The target is the ribonuclease VapC from an Omnitrophica bacterium: MIVLDTHVLIWLALIPGNLSKTASARISEESLAISAIAFLEIGHLLRKGRLKISATLTEFVNSLIETYEIEVIPLTPEIVEISIALLPEVNADPADRIIAASAIYLNAPLVTKDKNLRKAKIVSTVW

The starting binder is a nanobody of 113 residues: DVQLVESGGGLVQPGGSLRLSCAASESISSSDTMAWYRQGPGEQRELVAVITGSGRAHYADSVKGRFTISRDNAKNMVYLLMSNLRPEDTAVYYCNRGGYDPWGQGTQVTVSS

Structure prediction before any mutation:
Amino acid sequence: MIVLDTHVLIWLALIPGNLSKTASARISEESLAISAIAFLEIGHLLRKGRLKISATLTEFVNSLIETYEIEVIPLTPEIVEISIALLPEVNADPADRIIAASAIYLNAPLVTKDKNLRKAKIVSTVW
Amino acid sequence: DVQLVESGGGLVQPGGSLRLSCAASESISSSDTMAWYRQGPGEQRELVAVITGSGRAHYADSVKGRFTISRDNAKNMVYLLMSNLRPEDTAVYYCNRGGYDPWGQGTQVTVSS
Repeated sequence: MIVLDTHVLIWLALIPGNLSKTASARISEESLAISAIAFLEIGHLLRKGRLKISATLTEFVNSLIETYEIEVIPLTPEIVEISIALLPEVNADPADRIIAASAIYLNAPLVTKDKNLRKAKIVSTVW
Repeated sequence: DVQLVESGGGLVQPGGSLRLSCAASESISSSDTMAWYRQGPGEQRELVAVITGSGRAHYADSVKGRFTISRDNAKNMVYLLMSNLRPEDTAVYYCNRGGYDPWGQGTQVTVSS
């Protein structure tokens, strides 16, 4: 199992050439998970025009989940506590920390290009 | 504010073991997430191990299989058992309640031949 960050999920759907060779290979070989917080991030990108697609948020997300058989990880109090413990080391926004905390909780690698998340030694990252 | 006092550090040879202790001045809730951090010379403080309220433990890859975090809520204690120590484990070690203020003074661990 591997966890995708929000941008990796978007690139998988729309611009797969943005994925590194390593990330693309792992995505094709493993079961995929995403944090539910990624839906909020996608919604904000759509509302601000930073992401433009011909589908609604619901249509886009549901299609990806179905197509890639993605497991959706809920936001739990335990995941939140892990995300707070990351603050001294990981100076990222709350959504990025929740995504990393979900990967830690699952003992799964996180597929991310984000340098701040890749610096955190407690999260196993792939890029 | 809960005061945290780390102890058990010292000078040890490579391959050696130490057990760090963290004493809290007030009761630590069994639901609190507790963690060990370390800071080497000129380095940023890094998260080494975390134990959640449910008792799940997670470790940085560099210490996985060598370090064990545990807690004794009845004694208001958190522990870090360190084995097969390496020179790169040299740091000041801090116990903390999930990244919240305040921090203790830490305990120095030095791994040197």

The site on VapC is largely helical, with acidic Glu78 and Glu81 beside nonpolar Ile82, Ile84, Ala85 and Ile104, and aromatic Tyr105. Loops add Leu87, Asn107 and the stretch from Lys121 to Ser124. The nanobody meets this surface with its three binding loops, CDR1 to CDR3, and with its framework. Numbering is sequential along each chain and follows no antibody scheme.

All structures and outcomes here are computed, and no binding has been measured. Every change is in the binder, and each variant is compared with the template, the best design so far.

## Variant 1: positions 98 and 99

What happens when G98Y and G99S give side chains to two CDR3 glycines?

Result: The pair is predicted to destabilize the complex. In the template, Gly98 forms a backbone hydrogen bond with the target's Ala85, and Gly99 grazes Ile84, Ala85 and Pro88. So close an approach may leave little room for side chains, though the variant cannot be placed reliably enough to tell.

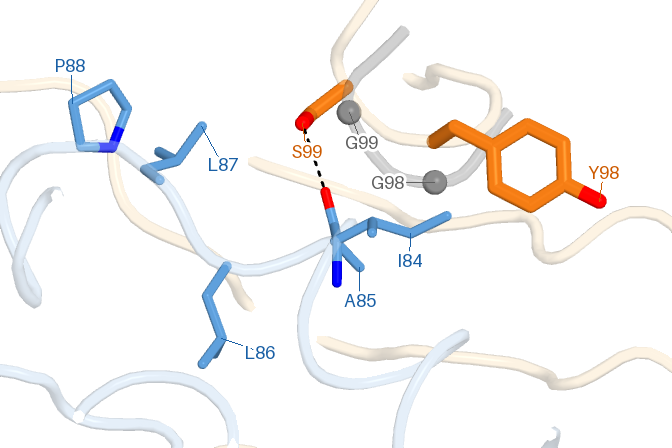
G98Y and G99S near the target's Ile84, Ala85 and Pro88, with old side chains gray, new ones orange and target residues blue. The close-ups each come from a single predicted structure, whose polar contacts are dashed; the text follows the consensus of the predictions, so the two can differ.

## Variant 2: position 58

How does leucine compare with histidine in CDR2, in H58L?

Result: Predicted stability falls. His58 packs against the target's Ile104 and Tyr105 and hydrogen-bonds to Asn107 and the Ile104 backbone. The variant's position is uncertain, but leucine has neither a flat ring nor a polar group, and this spot may want both.

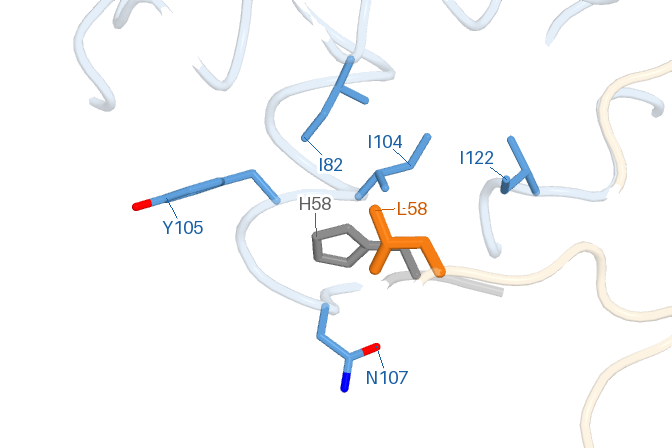
H58L with the target's Ile104, Tyr105 and Asn107.

## Variant 3: position 52

What does a positive charge in CDR2 do, as in T52K?

Result: It is predicted to destabilize the complex severely. Thr52 hydrogen-bonds to the target's Glu78 and rests against both it and Ile82. Lysine complements glutamate in charge but is probably too long for this close fit, and no dependable binding mode emerges.

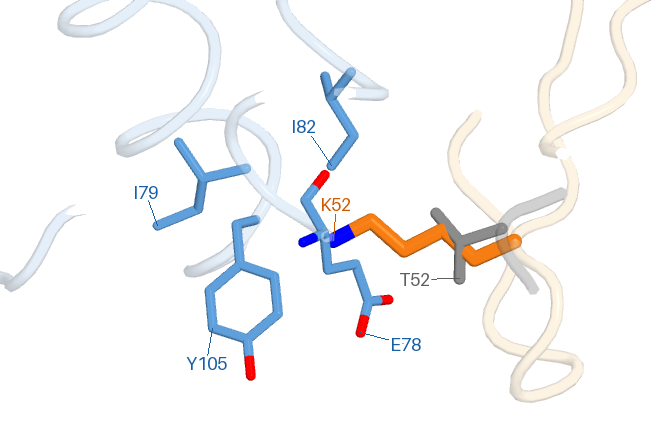
T52K overlaid on the template's pose, by the target's Glu78 and Ile82.

## Variant 4: position 54

And a negative charge in the same loop, with S54D?

Result: The modelled complex is destabilized. Ser54 hydrogen-bonds to the target's Glu78. The variant's contacts are unresolved, but replacing a hydroxyl with a carboxylate would be expected to turn that bond into repulsion.

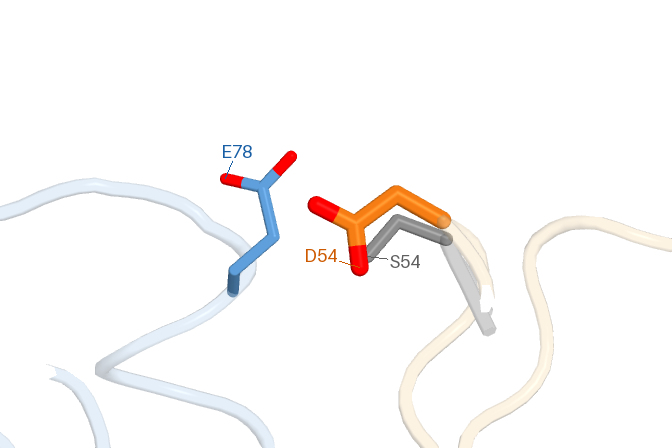
S54D beside the target's Glu78.

## Variant 5: positions 31 and 33

How does CDR1 respond to two opposite charges, S31E and T33K?

Result: A large destabilization is predicted. Ser31 only brushes the target's Glu81, whereas Thr33 packs against it and hydrogen-bonds to it. Lysine may overfill that space, or the new glutamate may repel Glu81. Without a trustworthy pose, neither can be singled out.

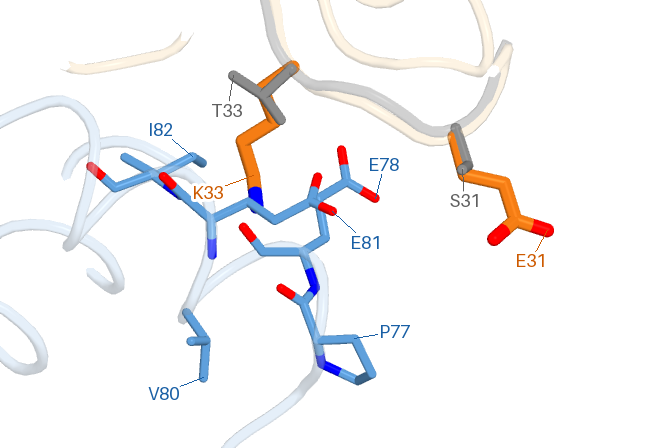
S31E and T33K superimposed on the template's pose, near the target's Glu78 and Glu81.

## Variant 6: positions 31 and 56

What follows from S31N in CDR1 together with R56L in CDR2?

Result: Together they are predicted to destabilize the complex. Ser31 has little contact to lose, while Arg56 lies against the target's Tyr105 and hydrogen-bonds to its backbone. Leucine cannot make that bond, but the pose is doubtful and the asparagine may also matter.

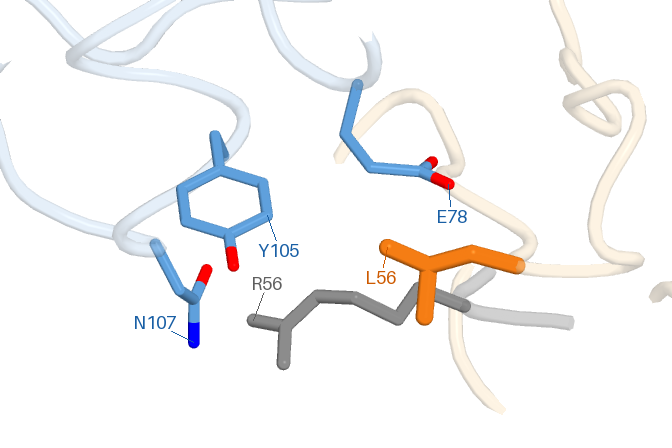
R56L near the target's Glu78, Tyr105 and Asn107.

## Variant 7: positions 33 and 50

What if T33K is paired with V50P in CDR2?

Result: Predicted stability drops steeply. Thr33's hydroxyl, a partner for the target's Glu81, is gone again, and proline may distort the backbone where Val50 lightly touches Ala85 and Ile122. The variant finds no clear placement. Two large losses now share Lys33, which makes it a suspect.

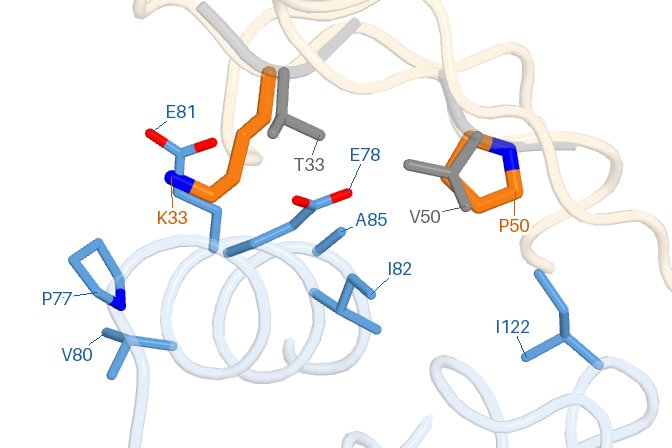
T33K and V50P laid onto the template's pose, with the target's Glu81, Ala85 and Ile122.

## Variant 8: positions 56 and 99

How do the conservative R56K and the bulkier G99Y fare together?

Result: The prediction is a destabilized complex, with no settled pose. Lysine keeps Arg56's charge but lacks the flat guanidinium group that may suit the target's Tyr105. Tyrosine adds a ring where Gly99 skims Ile84, Ala85 and Pro88. Either could be responsible.

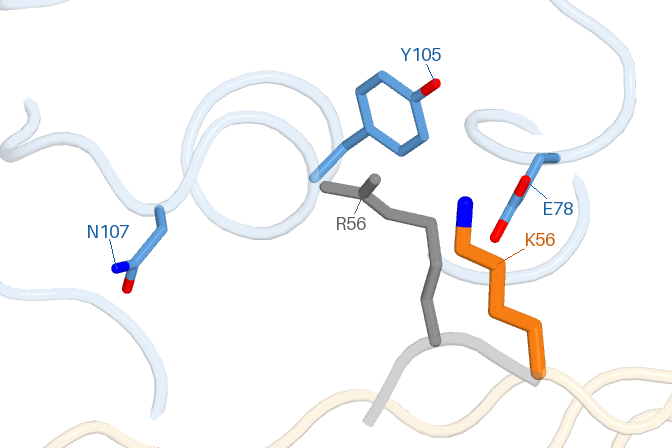
R56K with the target's Glu78, Tyr105 and Asn107.

## Variant 9: positions 50 and 99

What comes of shrinking one residue and enlarging another, with V50A and G99F?

Result: This combination is predicted to be strongly destabilizing. Val50 and Gly99 both make only glancing contact around the target's Ala85, and the new arrangement is uncertain. All three variants that replace Gly99 lose ground, hinting at a need for glycine, although each carries a second change.

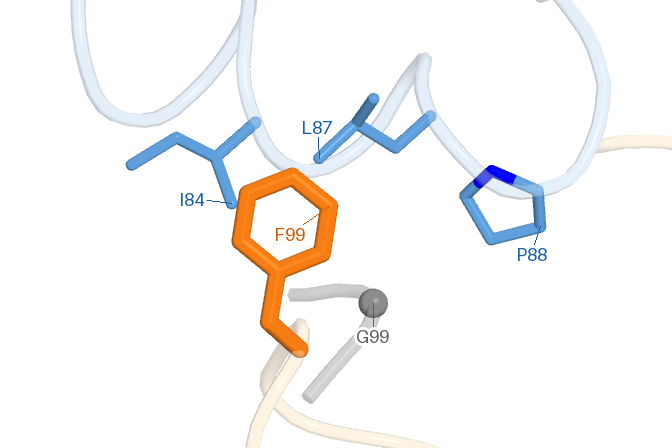
G99F overlaid on the template's pose, near the target's Ile84, Leu87 and Pro88.

## Variant 10: position 53

What is the effect of stiffening CDR2 with G53P?

Result: The change is predicted to destabilize the complex. Gly53 sits at the edge of contact with the target's Glu81. The variant docks ambiguously, but proline removes the backbone NH and may bend the loop that holds Thr52 and Ser54 against Glu78.

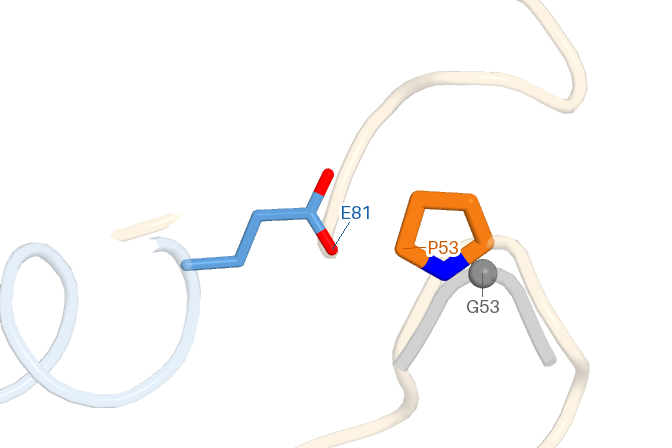
G53P beside the target's Glu81.

## Variant 11: positions 33 and 56

Where do two polar replacements, T33S and R56Q, lead?

Result: They destabilize the computed complex. Serine keeps the hydroxyl that Thr33 offers the target's Glu81 but drops a methyl group, and glutamine is shorter than the Arg56 that reaches Tyr105. Lost packing is plausible, though the model is too uncertain to show it.

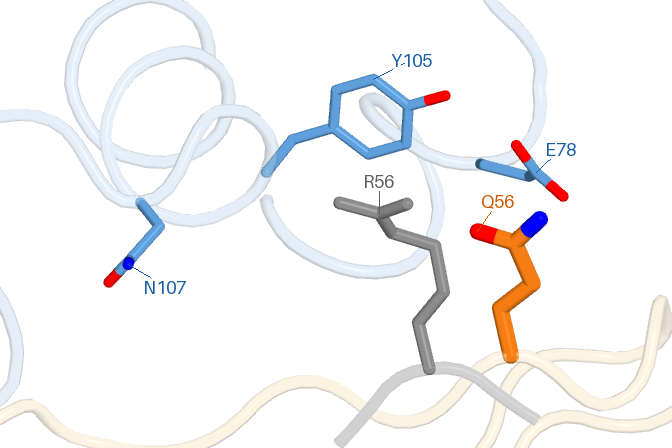
R56Q near the target's Glu78, Tyr105 and Asn107.

## Variant 12: positions 33 and 100

What about arginine in both CDR1 and CDR3, through T33R and Y100R?

Result: Marked destabilization is predicted, and no reliable pose is found. The changes remove Thr33, which bonds to the target's Glu81, and Tyr100, which leans on Ile84. Every variant with a long, basic residue at 33 fares badly, suggesting that size outweighs charge there.

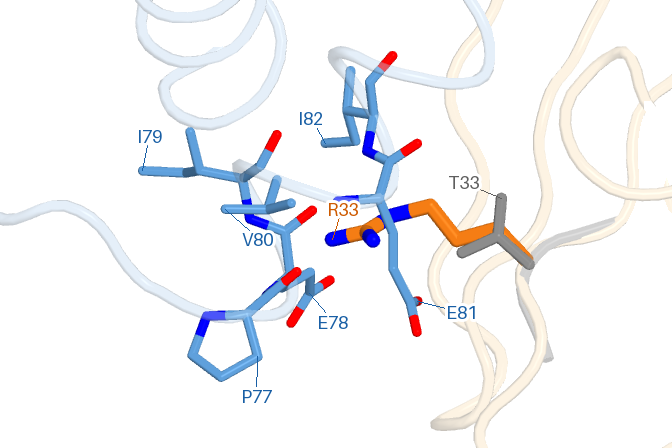
T33R superimposed on the template's pose, by the target's Glu78, Glu81 and Ile82.

## Variant 13: position 58

How does tyrosine compare with histidine, in H58Y?

Result: Tyrosine is predicted to stabilize the complex. It gives up His58's hydrogen bonds to the target's Ile104 and Asn107 but still packs against Ile104 and Tyr105. It also reaches Ile82 and Glu78, hydrogen-bonding to the latter, while the binder's Lys64 picks up a bond to Asn107. Set beside leucine, this suggests a preference for a ring with a polar group. This variant becomes the template.

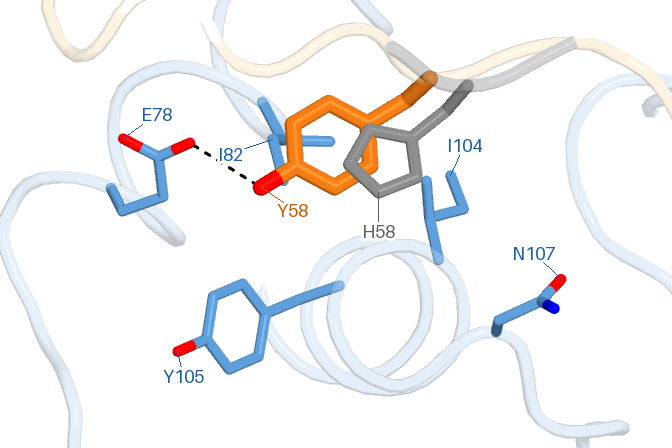
H58Y among the target's Glu78, Ile82, Ile104, Tyr105 and Asn107.

## Variant 14: positions 31 and 59

What does S31E do alongside Y59P in CDR2?

Result: The pair stabilizes the predicted complex. Ser31 and Tyr59 only graze the target's Glu81 and Ile122, respectively, and neither replacement keeps a lasting contact. The binder's Leu47 also loses its packing against Leu86, so the contacts do not explain the gain. Both changes are carried forward, and the tolerance of Glu31 here adds to the suspicion of Lys33 in variant 5.

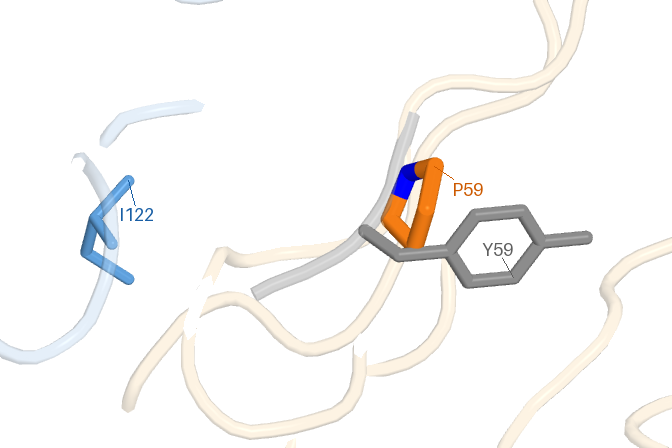
Y59P near the target's Ile122.

## Variant 15: positions 33 and 53

What if T33V removes a hydroxyl from CDR1 while G53S adds one to CDR2?

Result: A gain in stability is predicted. Val33 packs against the target's Glu81 in place of threonine's hydrogen bond. Ser53, where glycine had no steady contact, bonds to Glu81 through both backbone and side chain. The binder's Val50 now packs against Ala85, and Thr52 against Glu81. Hydrogen bonding seems to pass from 33 to 53, with valine preserving threonine's shape. Both changes join the template, though their shares of the gain are unknown.

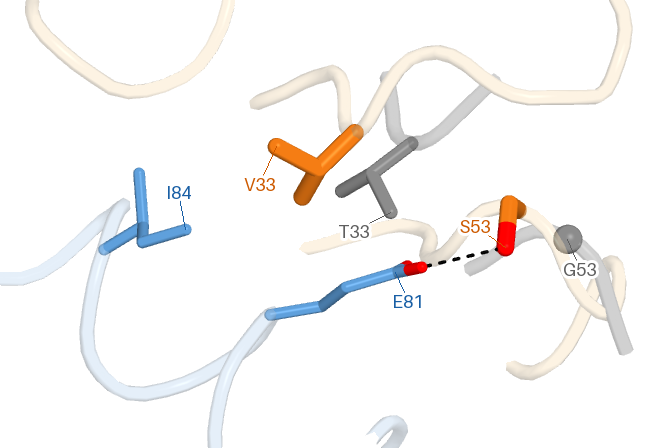
T33V and G53S with the target's Glu81 and Ile84.

## Variant 16: positions 33 and 98

How does the interface take more hydrophobic bulk, from V33L and G98I?

Result: The complex is predicted to be greatly destabilized. Val33 already rests against the target's Glu81, and Gly98 skirts Ile84 and Ala85. Crowding at either position could account for the loss, but the variant has no convincing pose in which to check.

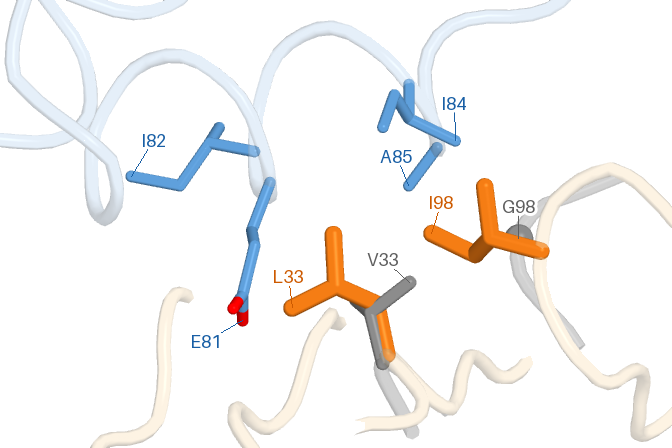
V33L and G98I laid onto the template's pose, near the target's Glu81, Ile84 and Ala85.

## Variant 17: positions 56 and 100

What happens when R56G removes an arginine from CDR2 and Y100R puts one in CDR3?

Result: The two changes are predicted to stabilize the complex. In this template Arg56 merely brushes the target's Glu78 and Tyr105, so glycine, which still grazes Glu78, gives up little. Arg100 makes no steady contact, losing tyrosine's packing against Ile84, but the binder's Val33 now reaches that residue. The binder's Asp32 also settles against Glu81, despite their like charges. A shift in fit may explain the gain, and both changes are kept.

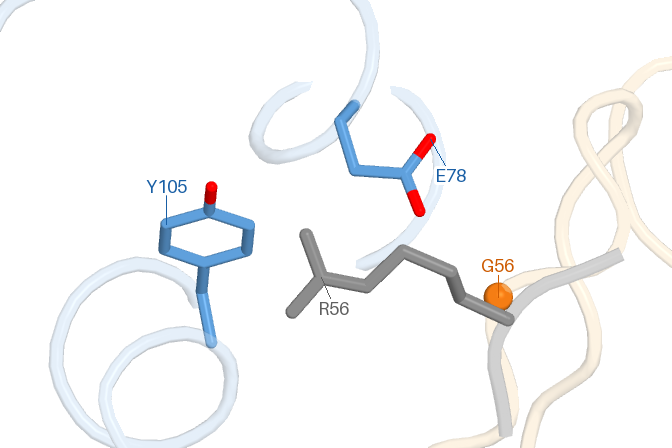
R56G by the target's Glu78 and Tyr105.

## Variant 18: positions 53 and 98

What is the outcome of S53V combined with G98K?

Result: Computed stability falls sharply. Val53 keeps the backbone hydrogen bond to the target's Glu81 but replaces serine's side-chain bond with packing. Lys98 presses against Ile84, which glycine only skimmed. The lost hydroxyl and a charge beside a nonpolar residue are both plausible costs, and the template stands.

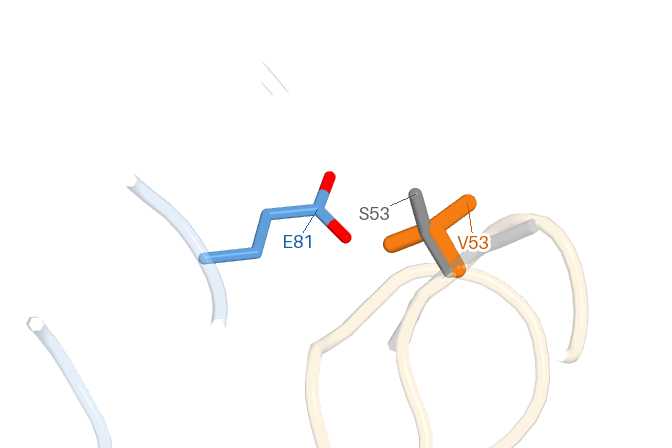
S53V beside the target's Glu81.

## Variant 19: positions 35 and 53

How does A35V in CDR1 fare with S53G, a return to glycine?

Result: The pair is predicted to destabilize the complex substantially. Val35 packs against the target's Ala85, which alanine hardly reaches, while Gly53 keeps only the backbone bond to Glu81. The binder's Asp32 and Val33 lose their contacts with Glu81 and Ile84, respectively. As in variant 18, removing the Ser53 hydroxyl accompanies a large loss, though Val35 may also push CDR1 away.

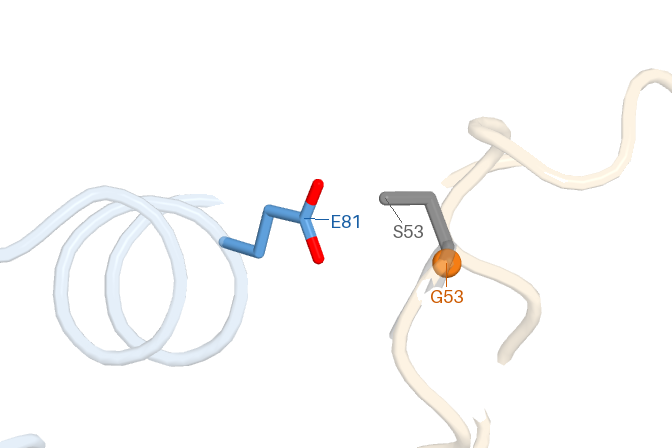
S53G with the target's Glu81.

## What this target wants

The best design is variant 17, carrying S31E, T33V, G53S, R56G, H58Y, Y59P and Y100R. Its interface is modelled with confidence, and its complex is predicted to be far more stable than the starting one.

Its sequence is: DVQLVESGGGLVQPGGSLRLSCAASESISSEDVMAWYRQGPGEQRELVAVITSSGGAYPADSVKGRFTISRDNAKNMVYLLMSNLRPEDTAVYYCNRGGRDPWGQGTQVTVSS

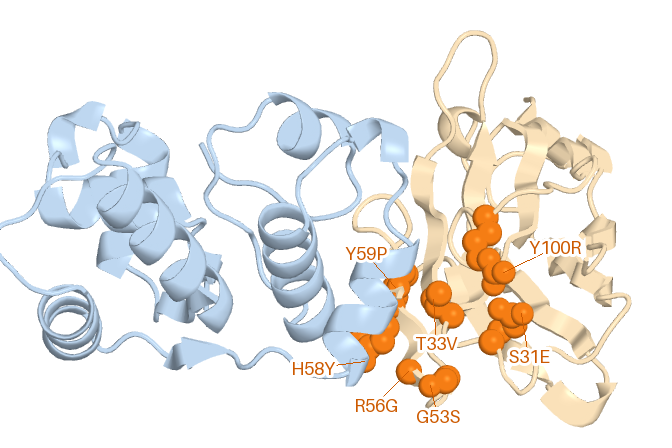
The final complex, with the target pale blue, the binder pale orange and side chains that differ from the start as orange spheres.

The predictions favor neutral hydroxyl groups facing the target's two glutamates: the binder's Thr52, Ser54 and Tyr58 for Glu78, and Ser53 for Glu81. Tyr58 is the one improvement traced to a single change, and its ring also covers the target's Ile82, Ile104 and Tyr105. Compact nonpolar side chains suit the neighboring surface, with the binder's Val33 against Ile84 and Val50 against Ala85.

The framework supplies the rest of the modelled interface, although these positions are untested. Tyr37 hydrogen-bonds to the backbone of the target's Ala85 and joins Arg45 and Trp103 around Leu87. Ala60, Asp61 and Ser62 lie along the target's Lys121 to Ser124 loop, partly through backbone bonds, and Lys64 bonds to Asn107.

The predictions disfavor lysine at binder position 52, proline at 53, aspartate at 54 and leucine at 58. Less directly, since the evidence comes from paired changes, they argue against long side chains at 33, losing the hydroxyl at 53, and replacing Gly98 or Gly99. On this acidic patch, they favor a close fit and well-placed hydrogen bonds over added positive charge.